Mutations in a nanobody modelled against a Sodalis UspA family protein

The nanobody covers a patch of the target made of two helices, the end of a strand and an exposed loop. The helices mix acidic and nonpolar side chains, while the loop offers a phenylalanine and open backbone groups. The target is a nucleotide-binding universal stress UspA family protein from Sodalis, and the sequence may represent one domain of it.

Target sequence: MAAIKQVLIAYDDSDCAKQALGFACEFVRRFDARLHIVSVCQLPQFGSGTATEMIIENARGIYGKFFDGLKDNPAYRDMDLVKQMEIGNPAEMILHYAESHKIDHIIVGHRGFSNIERWLMGSVARQIIDNAGCPVTVIRESSYSAQ

Starting nanobody: QVQLQESGGGLVMTGGSLRLSCAVSGRTSDIYFVAWFRQAPGKEREFVSGMLLRWNFTYSADSVKDRFTISRDKTKNTVYLQMNSLKPEDTAVYYCAADTSSLPYGRFYPSSMDYWGQGTQVTVSS

Folding the sequences together gives this model.
Amino acid sequence: MAAIKQVLIAYDDSDCAKQALGFACEFVRRFDARLHIVSVCQLPQFGSGTATEMIIENARGIYGKFFDGLKDNPAYRDMDLVKQMEIGNPAEMILHYAESHKIDHIIVGHRGFSNIERWLMGSVARQIIDNAGCPVTVIRESSYSAQ
Amino acid sequence: QVQLQESGGGLVMTGGSLRLSCAVSGRTSDIYFVAWFRQAPGKEREFVSGMLLRWNFTYSADSVKDRFTISRDKTKNTVYLQMNSLKPEDTAVYYCAADTSSLPYGRFYPSSMDYWGQGTQVTVSS
């Protein structure tokens, strides 16, 4: 079994992703691994250049605040973190990042921002599971109200 | 150098089906994305459907996503566009195009394609 040293979490600020982030932090501490927190600004398939620029700037604001907040949170302060926003199709960019950075474990939430039923797997998670070159952990929302 | 050759166009009745083929030759290992575009008379060339060759991810314009399917035969270096439930508004010259760039966006526009085929006519009659 290969060593786990480069762990990626795909993060989209959904409730499921926040739970997955909590798991990822515990996971990397136990393996003394680097955690790559990767968010993807999904662009519409078709759109104007101006609309595209506005979408990117909004995503930079949202994820920038999230990334900056990690610096102030004692839970993450001593962790080896890489924080990155990518632009494009979420599954494509996560898979590309994972290959480029030799990620040896991927953590994803069961679903993202979509209003998919709790028991249905999101298309991004499915595409990552189908194509990843390393183990993938899928985090489902807890049926308890996690303690 | 990459060359693209389309085939499979023709005349078909409304509701019918056609399968277009794009034979890819030359330096095929450099190709990241293969796409179909179409151009109706008097209109701009527009994206129809495309495929990332690394992971076989597919993309389709909203107007065709329920009716057209892009697929690939690696052994023949050929990309297919299966067009079902054809409508008169699908009448156009269909072009195969290829992009060797790994850029994550912008590839759904004609200006982003590095190579183009000659086109094949599809005519849907009522």

All structures and outcomes here are computed, and no statement about binding has been tested by experiment. Residues are numbered sequentially along each chain, without an antibody numbering scheme. Mutations always refer to the nanobody, and each round is compared with the parent sequence, the best design up to that point.

At the start, the nanobody's CDR2 lies across the target's helices, from A91 to E99 and at Q127 and N131. Nanobody residues Y32, L52, F57, Y59 and R107 surround target E92. CDR3 reaches target I87 and M93 and, together with the framework, meets the target's Q45 to G47 loop.

Round 1 tests F57I+Y109V. F57, in CDR2, rests on target A91, E92, L95, Q127 and N131, and Y109, in CDR3, hydrogen bonds to the backbone of target G47. The pair is predicted to be harmless, and the parent sequence stays. I57 keeps only A91 and E92, V109 has no lasting contact, and nanobody W55 gains a backbone hydrogen bond to target N131. Neither aromatic ring appears essential.

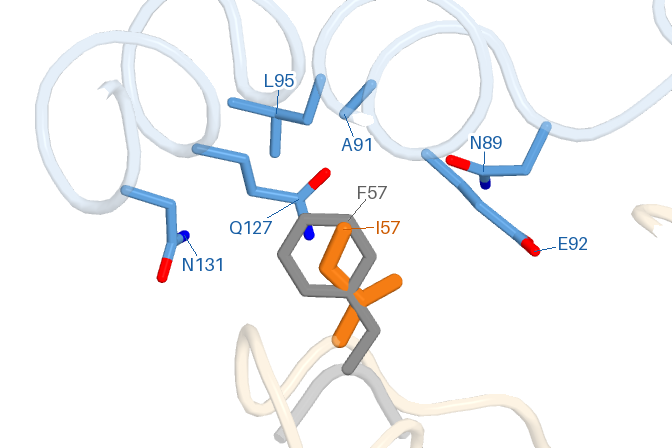
F57I beside target A91, E92, L95, Q127 and N131, with the old side chain gray, the new one orange and target residues blue. These views use one predicted model apiece and draw its polar contacts as dashes; a bond that most other predictions lack is treated as absent in the text.

Round 2 makes L53W+S102P+F108Y. L53 in CDR2 and S102 in CDR3 have no stable partner, while CDR3's F108 lies against target Q45 and F46. The mutations are predicted to impair binding and are dropped. The variant cannot be placed reliably on the target. Proline may distort CDR3, although the three effects cannot be separated.

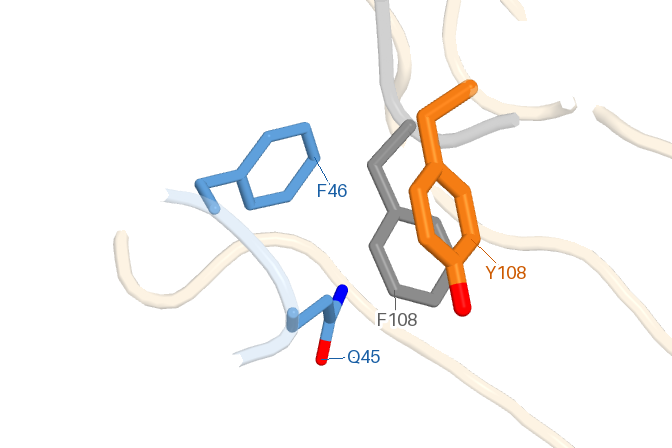
F108Y with target Q45 and F46.

In round 3, F57K+Y59L replaces the ring spanning the target's helices and a CDR2 tyrosine that touches target N89 and hydrogen bonds to E92. This is predicted to be harmful, and no dependable binding mode emerges. Lysine would put a charge near target A91 and L95, and leucine cannot make the hydrogen bond, so either could be responsible.

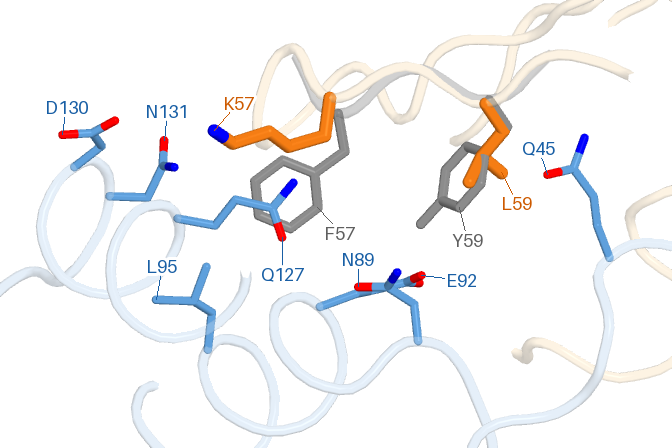
F57K+Y59L laid onto the parent's pose, near target N89, E92, L95, Q127 and N131.

Round 4, Y32F+Y109L, removes two hydroxyls. Y32, in CDR1, hydrogen bonds to target E92, and Y109 to the target G47 backbone. The change is predicted to impair binding, leaving the variant's position uncertain. Because position 109 tolerated valine in round 1, the lost hydroxyl at 32 is the likelier cause.

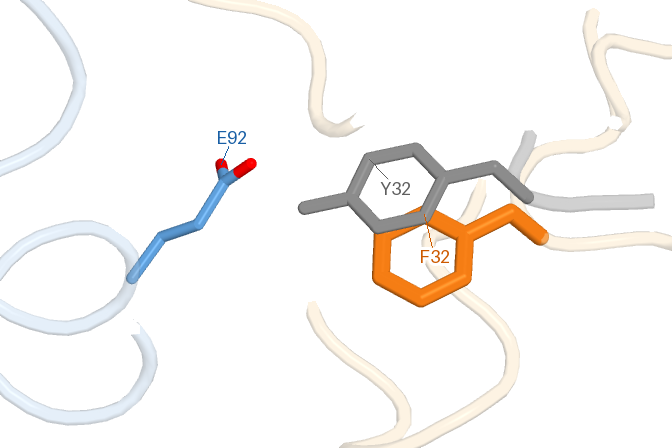
Y32F with target E92.

Round 5 alters CDR2 with L52Y+R54N+F57D. L52 leans on target E92, R54 forms a salt bridge with target E99, and F57 bridges the helices. The set is predicted to be harmful and gives no trustworthy complex. Removing a positive charge and adding a negative one next to the target's glutamates is plausibly unfavorable, and tyrosine may crowd position 52.

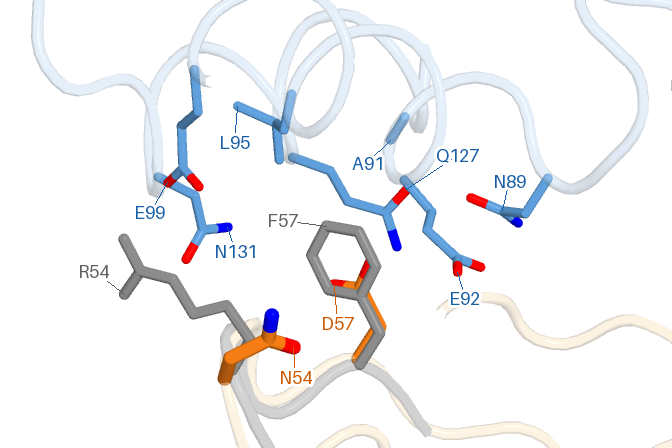
F57D and R54N laid onto the parent's pose, near target A91, E92, L95 and E99.

Round 6 introduces L52K+R54I+R107M. L52 touches target E92, while R54 and CDR3's R107 pair with target E99 and E92, respectively. Binding is predicted to be impaired, with no well-defined arrangement of the two proteins. The chemistry for both salt bridges is gone, and a lysine at 52 apparently cannot compensate.

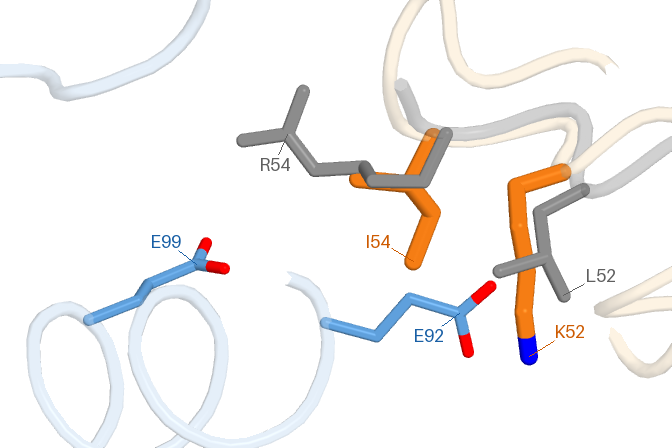
L52K and R54I with target E92 and E99.

In round 7, F57N+P104V changes the ring on the helices and a CDR3 proline that sits on target I87 and M93. The pair is predicted to be harmful, so the starting design remains the parent sequence. Again no reliable complex results. Asparagine may be too polar for the surface around target A91, or CDR3 may need proline's rigidity.

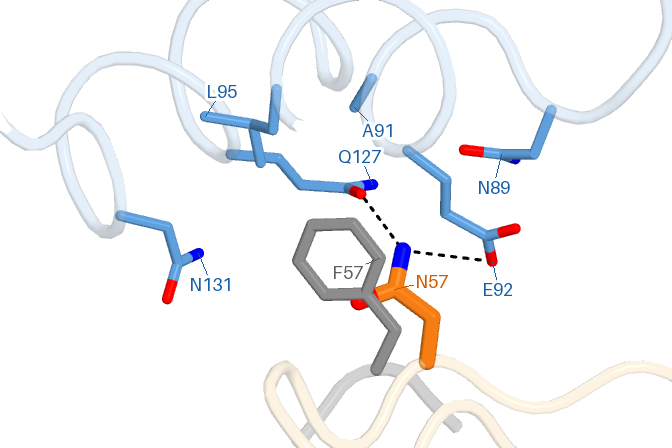
F57N with target A91, E92, L95, Q127 and N131.

Round 8 combines L52P+F57I, at two CDR2 residues that both touch target E92, with F57 also reaching A91, L95, Q127 and N131. The combination is predicted to improve binding and becomes the parent sequence. P52 still meets E92, and I57 covers A91, E92 and Q127. Nanobody N56 gains a backbone hydrogen bond to target N131, while framework A61 leaves target F46. Proline and a more compact nonpolar side chain may seat CDR2 better, though neither is tested alone.

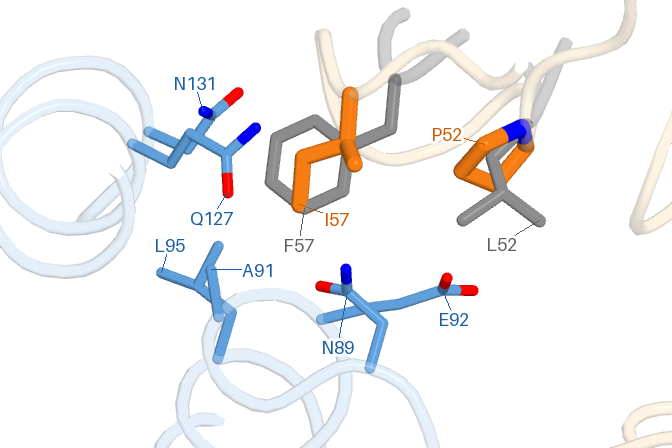
F57I and L52P with target A91, E92, L95, Q127 and N131.

Round 9 tries I57F+D99S. I57 touches target A91, E92 and Q127, and the nanobody's D99, in CDR3, has no steady partner. The mutations are predicted to impair binding. F57 now contacts target E92, L95 and N131, and S99 stays off the target. The ring may fit the proline-containing CDR2 less well, or D99 may help shape its own loop.

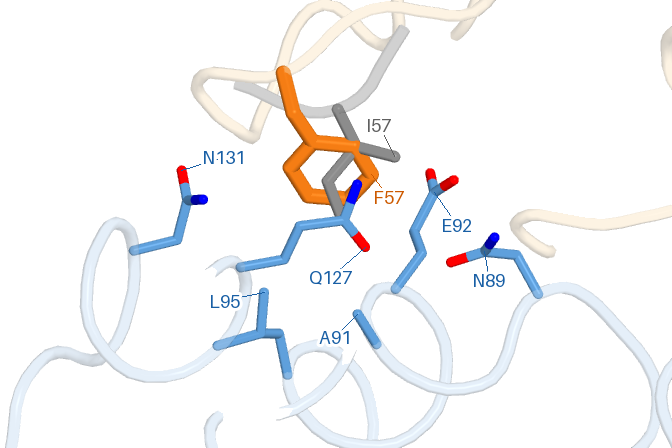
I57F with target A91, E92, L95, Q127 and N131.

Round 10 makes I57F+Y109D, where I57 has the same partners and Y109 now rests on target F46. This too is predicted to be harmful. F57 keeps the isoleucine's contacts and adds target L95, but D109 touches nothing consistently and nanobody P104 loses target I87. Together with round 9, this suggests that isoleucine suits this parent better, although both tests include a second mutation.

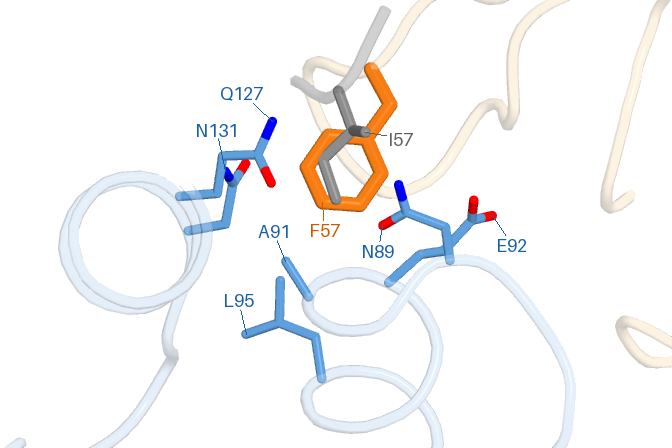
I57F shown against target N89, A91, E92, L95 and Q127.

Round 11 applies Y32R+W55T+Y59R. Both tyrosines hydrogen bond to target E92, Y59 also touches N89, and W55 in CDR2 covers target L95, H96, E99 and N131. The set is predicted to impair binding severely, and the variant finds no convincing position. Charge that complements E92 seems unable to replace the shape and packing of three aromatic residues.

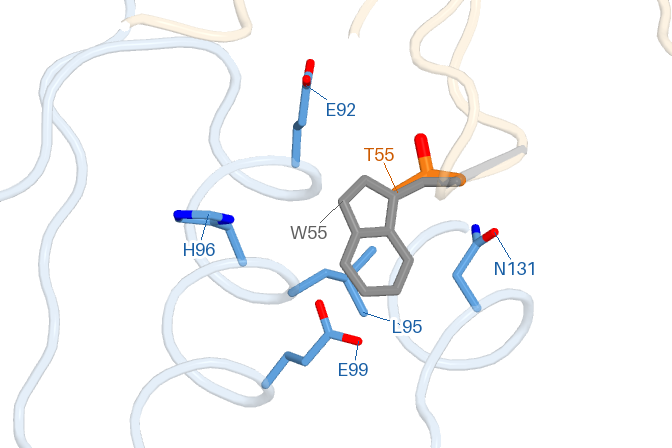
W55T laid onto the parent's pose, near target L95, H96, E99 and N131.

Round 12 makes L103D+F108Y in CDR3. L103 has no sustained contact, and F108 lies on target Q45 and F46. The pair is predicted to be helpful and is carried forward. Y108 keeps both partners, and D103 stays off the target. Nanobody Y32 adds packing on target E92, P104 shifts from target I87 to G88, and P52 and R54 lose packing on target E92 and E99, respectively. These contacts do not clearly explain the gain.

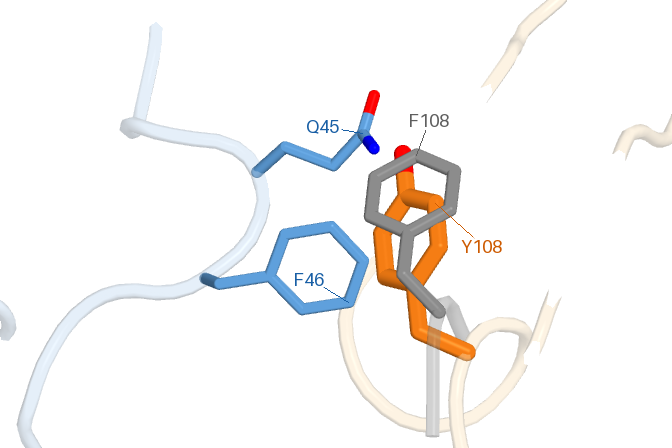
F108Y beside target Q45 and F46.

Round 13 tests L53W+Y105L+Y108N. L53 is away from the target, Y105 in CDR3 now reaches target L43, T52, I56 and I87, and Y108 touches target Q45 and F46. The three are predicted to improve binding and join the parent sequence. W53 makes no steady contact, L105 touches only target G47, and N108 retains F46. Meanwhile, nanobody P52, W55 and R107 gain packing on target E92, E99 and F46, respectively. Smaller CDR3 side chains may let the rest settle closer. With L53W and F108Y each now part of a predicted gain, S102P is the main suspect in round 2.

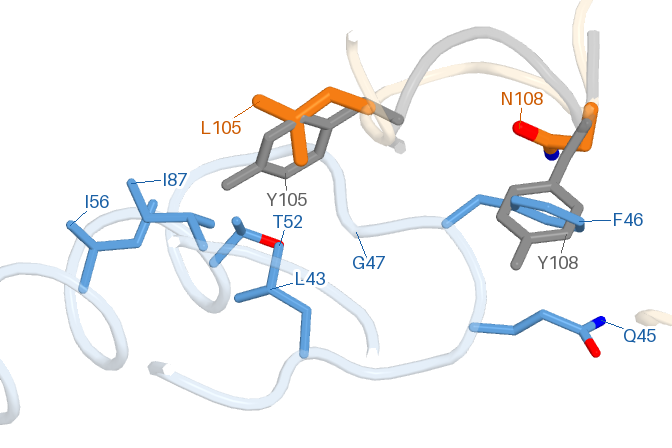
Y105L and Y108N with target L43, Q45, F46, G47, T52, I56 and I87.

In round 14, R54K+L105Y changes the arginine paired with target E99 and the leucine on target G47. The result is predicted to be harmful. K54 keeps the salt bridge and packs against E99, Y105 moves to target L43, and nanobody W55 loses E99. Either the shorter reach of lysine or the bulk of tyrosine could unsettle the fit.

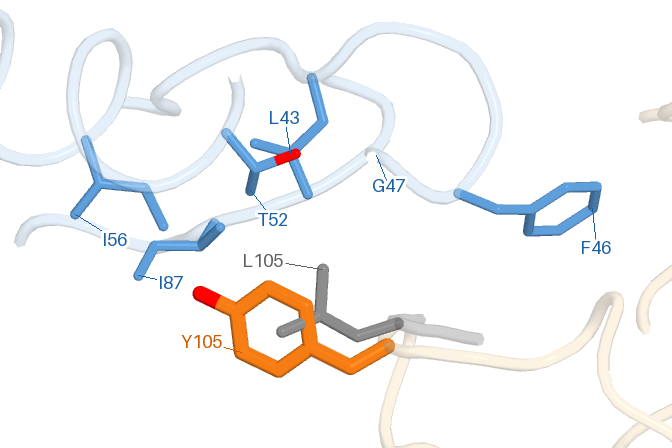
L105Y with target L43, F46 and G47.

Round 15 makes N56G+Y59I in CDR2. The nanobody's N56 hydrogen bonds through backbone to target N131, and Y59 now touches target Q45, F46 and N89 while hydrogen bonding to E92. A large impairment of binding is predicted, with no credible placement. Glycine may loosen the loop, and isoleucine has neither the reach nor the hydroxyl that lets Y59 link the target's loop and helix.

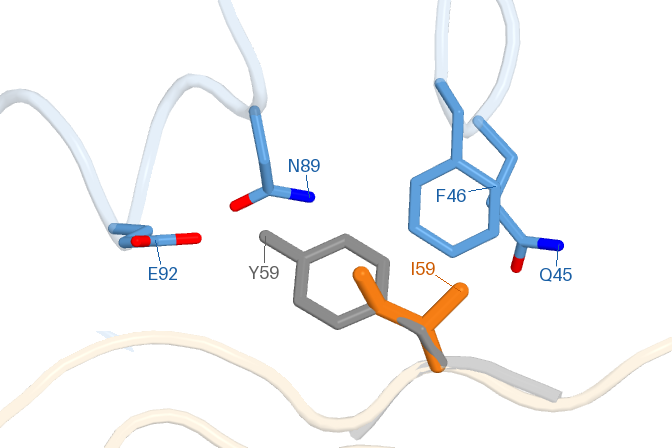
Y59I laid onto the parent's pose, near target Q45, F46, N89 and E92.

Round 16 pairs R54K+M113L. R54 holds target E99, and M113, in CDR3, has no persistent contact. The mutations are predicted to be very harmful. K54 preserves the salt bridge, L113 only grazes target F46, and nanobody Y59 gains a hydrogen bond to target N89. However, nanobody Y32 and W55 lose packing on target E92 and E99, and framework S60 loses its backbone hydrogen bond to target Q45. Both K54 variants lose the W55 contact with E99, hinting that arginine supplies more than charge.

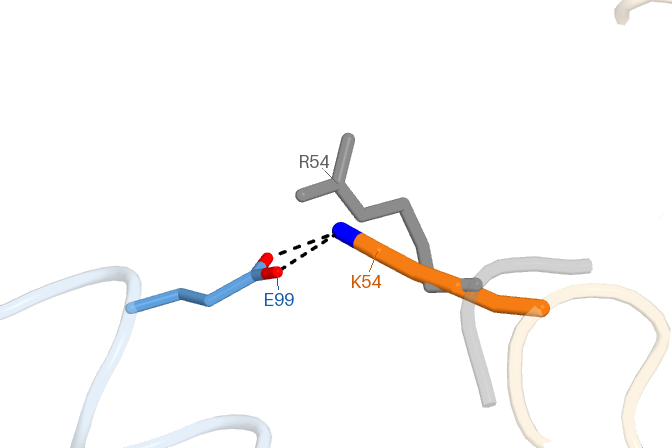
R54K with target E99.

Round 17 introduces P52L+S102F+Y109E. P52 touches target E92, S102 now meets target H96, and Y109 just brushes target S48. The set is predicted to impair binding. L52 keeps E92, F102 covers target M93 and H96, E109 has no partner, and nanobody L105 gains target I87. Nanobody Y32 and W55 lose packing on E92, and P104 leaves target G88. The added bulk may displace neighboring residues.

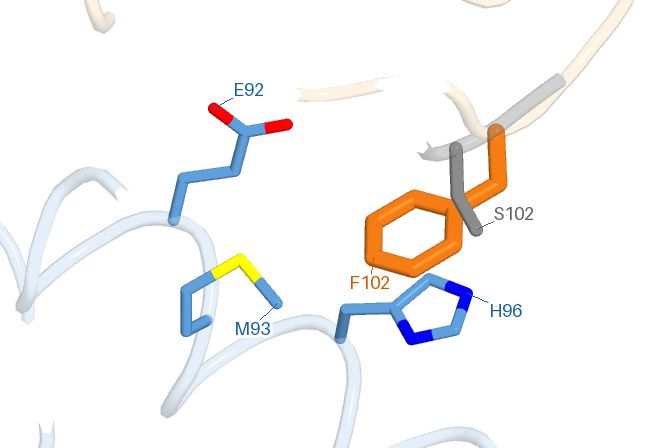
S102F with target E92, M93 and H96.

Round 18 tests W55V+L105H. W55 spreads over target E92, L95, H96, E99 and N131, and L105 touches target G47. The pair is predicted to impair binding greatly and is not kept. V55 holds only L95, while H105 reaches target L43 and I87. Nanobody Y59 adds packing on target E92, but Y32 loses it, and R107 leaves target F46. Valine is probably too small to cover the helical face, though histidine may contribute to the loss.

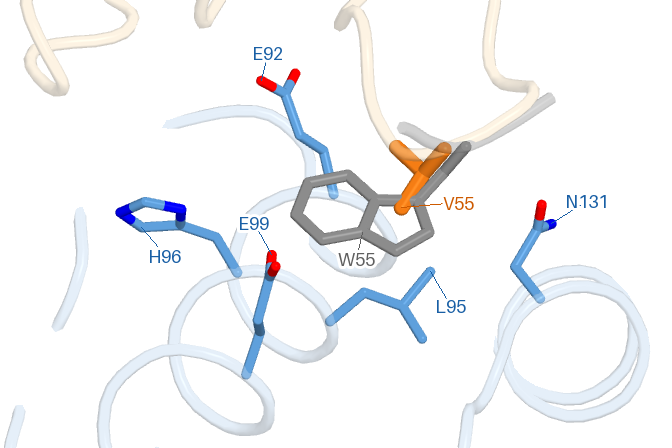
W55V with target E92, L95, H96, E99 and N131.

The best design is the round 13 variant, which differs from the start by L52P+L53W+F57I+L103D+Y105L+F108N. It is predicted to bind far better than the starting nanobody, with moderate confidence in the modelled interface.

Final nanobody: QVQLQESGGGLVMTGGSLRLSCAVSGRTSDIYFVAWFRQAPGKEREFVSGMPWRWNITYSADSVKDRFTISRDKTKNTVYLQMNSLKPEDTAVYYCAADTSSDPLGRNYPSSMDYWGQGTQVTVSS

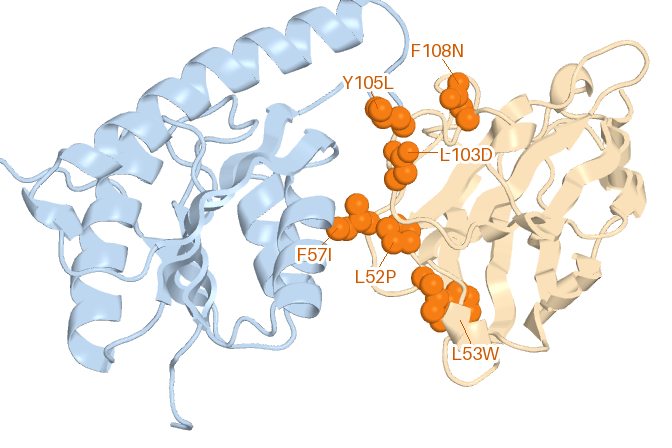
The final complex, with the target pale blue, the nanobody pale orange and side chains that differ from the start as orange spheres.

The predictions favor a binder organized around target E92, with hydrogen bonds from tyrosines at nanobody positions 32 and 59 and a salt bridge from R107. Along the same helix, they favor arginine at 54 for target E99 and a broad tryptophan at 55 over target L95 and H96. Compact nonpolar residues, P52 and I57, suit the surface at target A91 and E92, and backbone hydrogen bonds from nanobody N56 and S60 reach target N131 and Q45.

At the target's loop and strand, the predictions favor moderate size in CDR3, with P104 on target G88 and M93, L105 on target G47, and N108 joining framework F47 on target F46. They disfavor variants that replace Y32, R54, W55 or Y59, put a polar or charged residue at 57, or place proline or a bulky ring at 102. Because every round changes several residues, these preferences are inferred from combinations.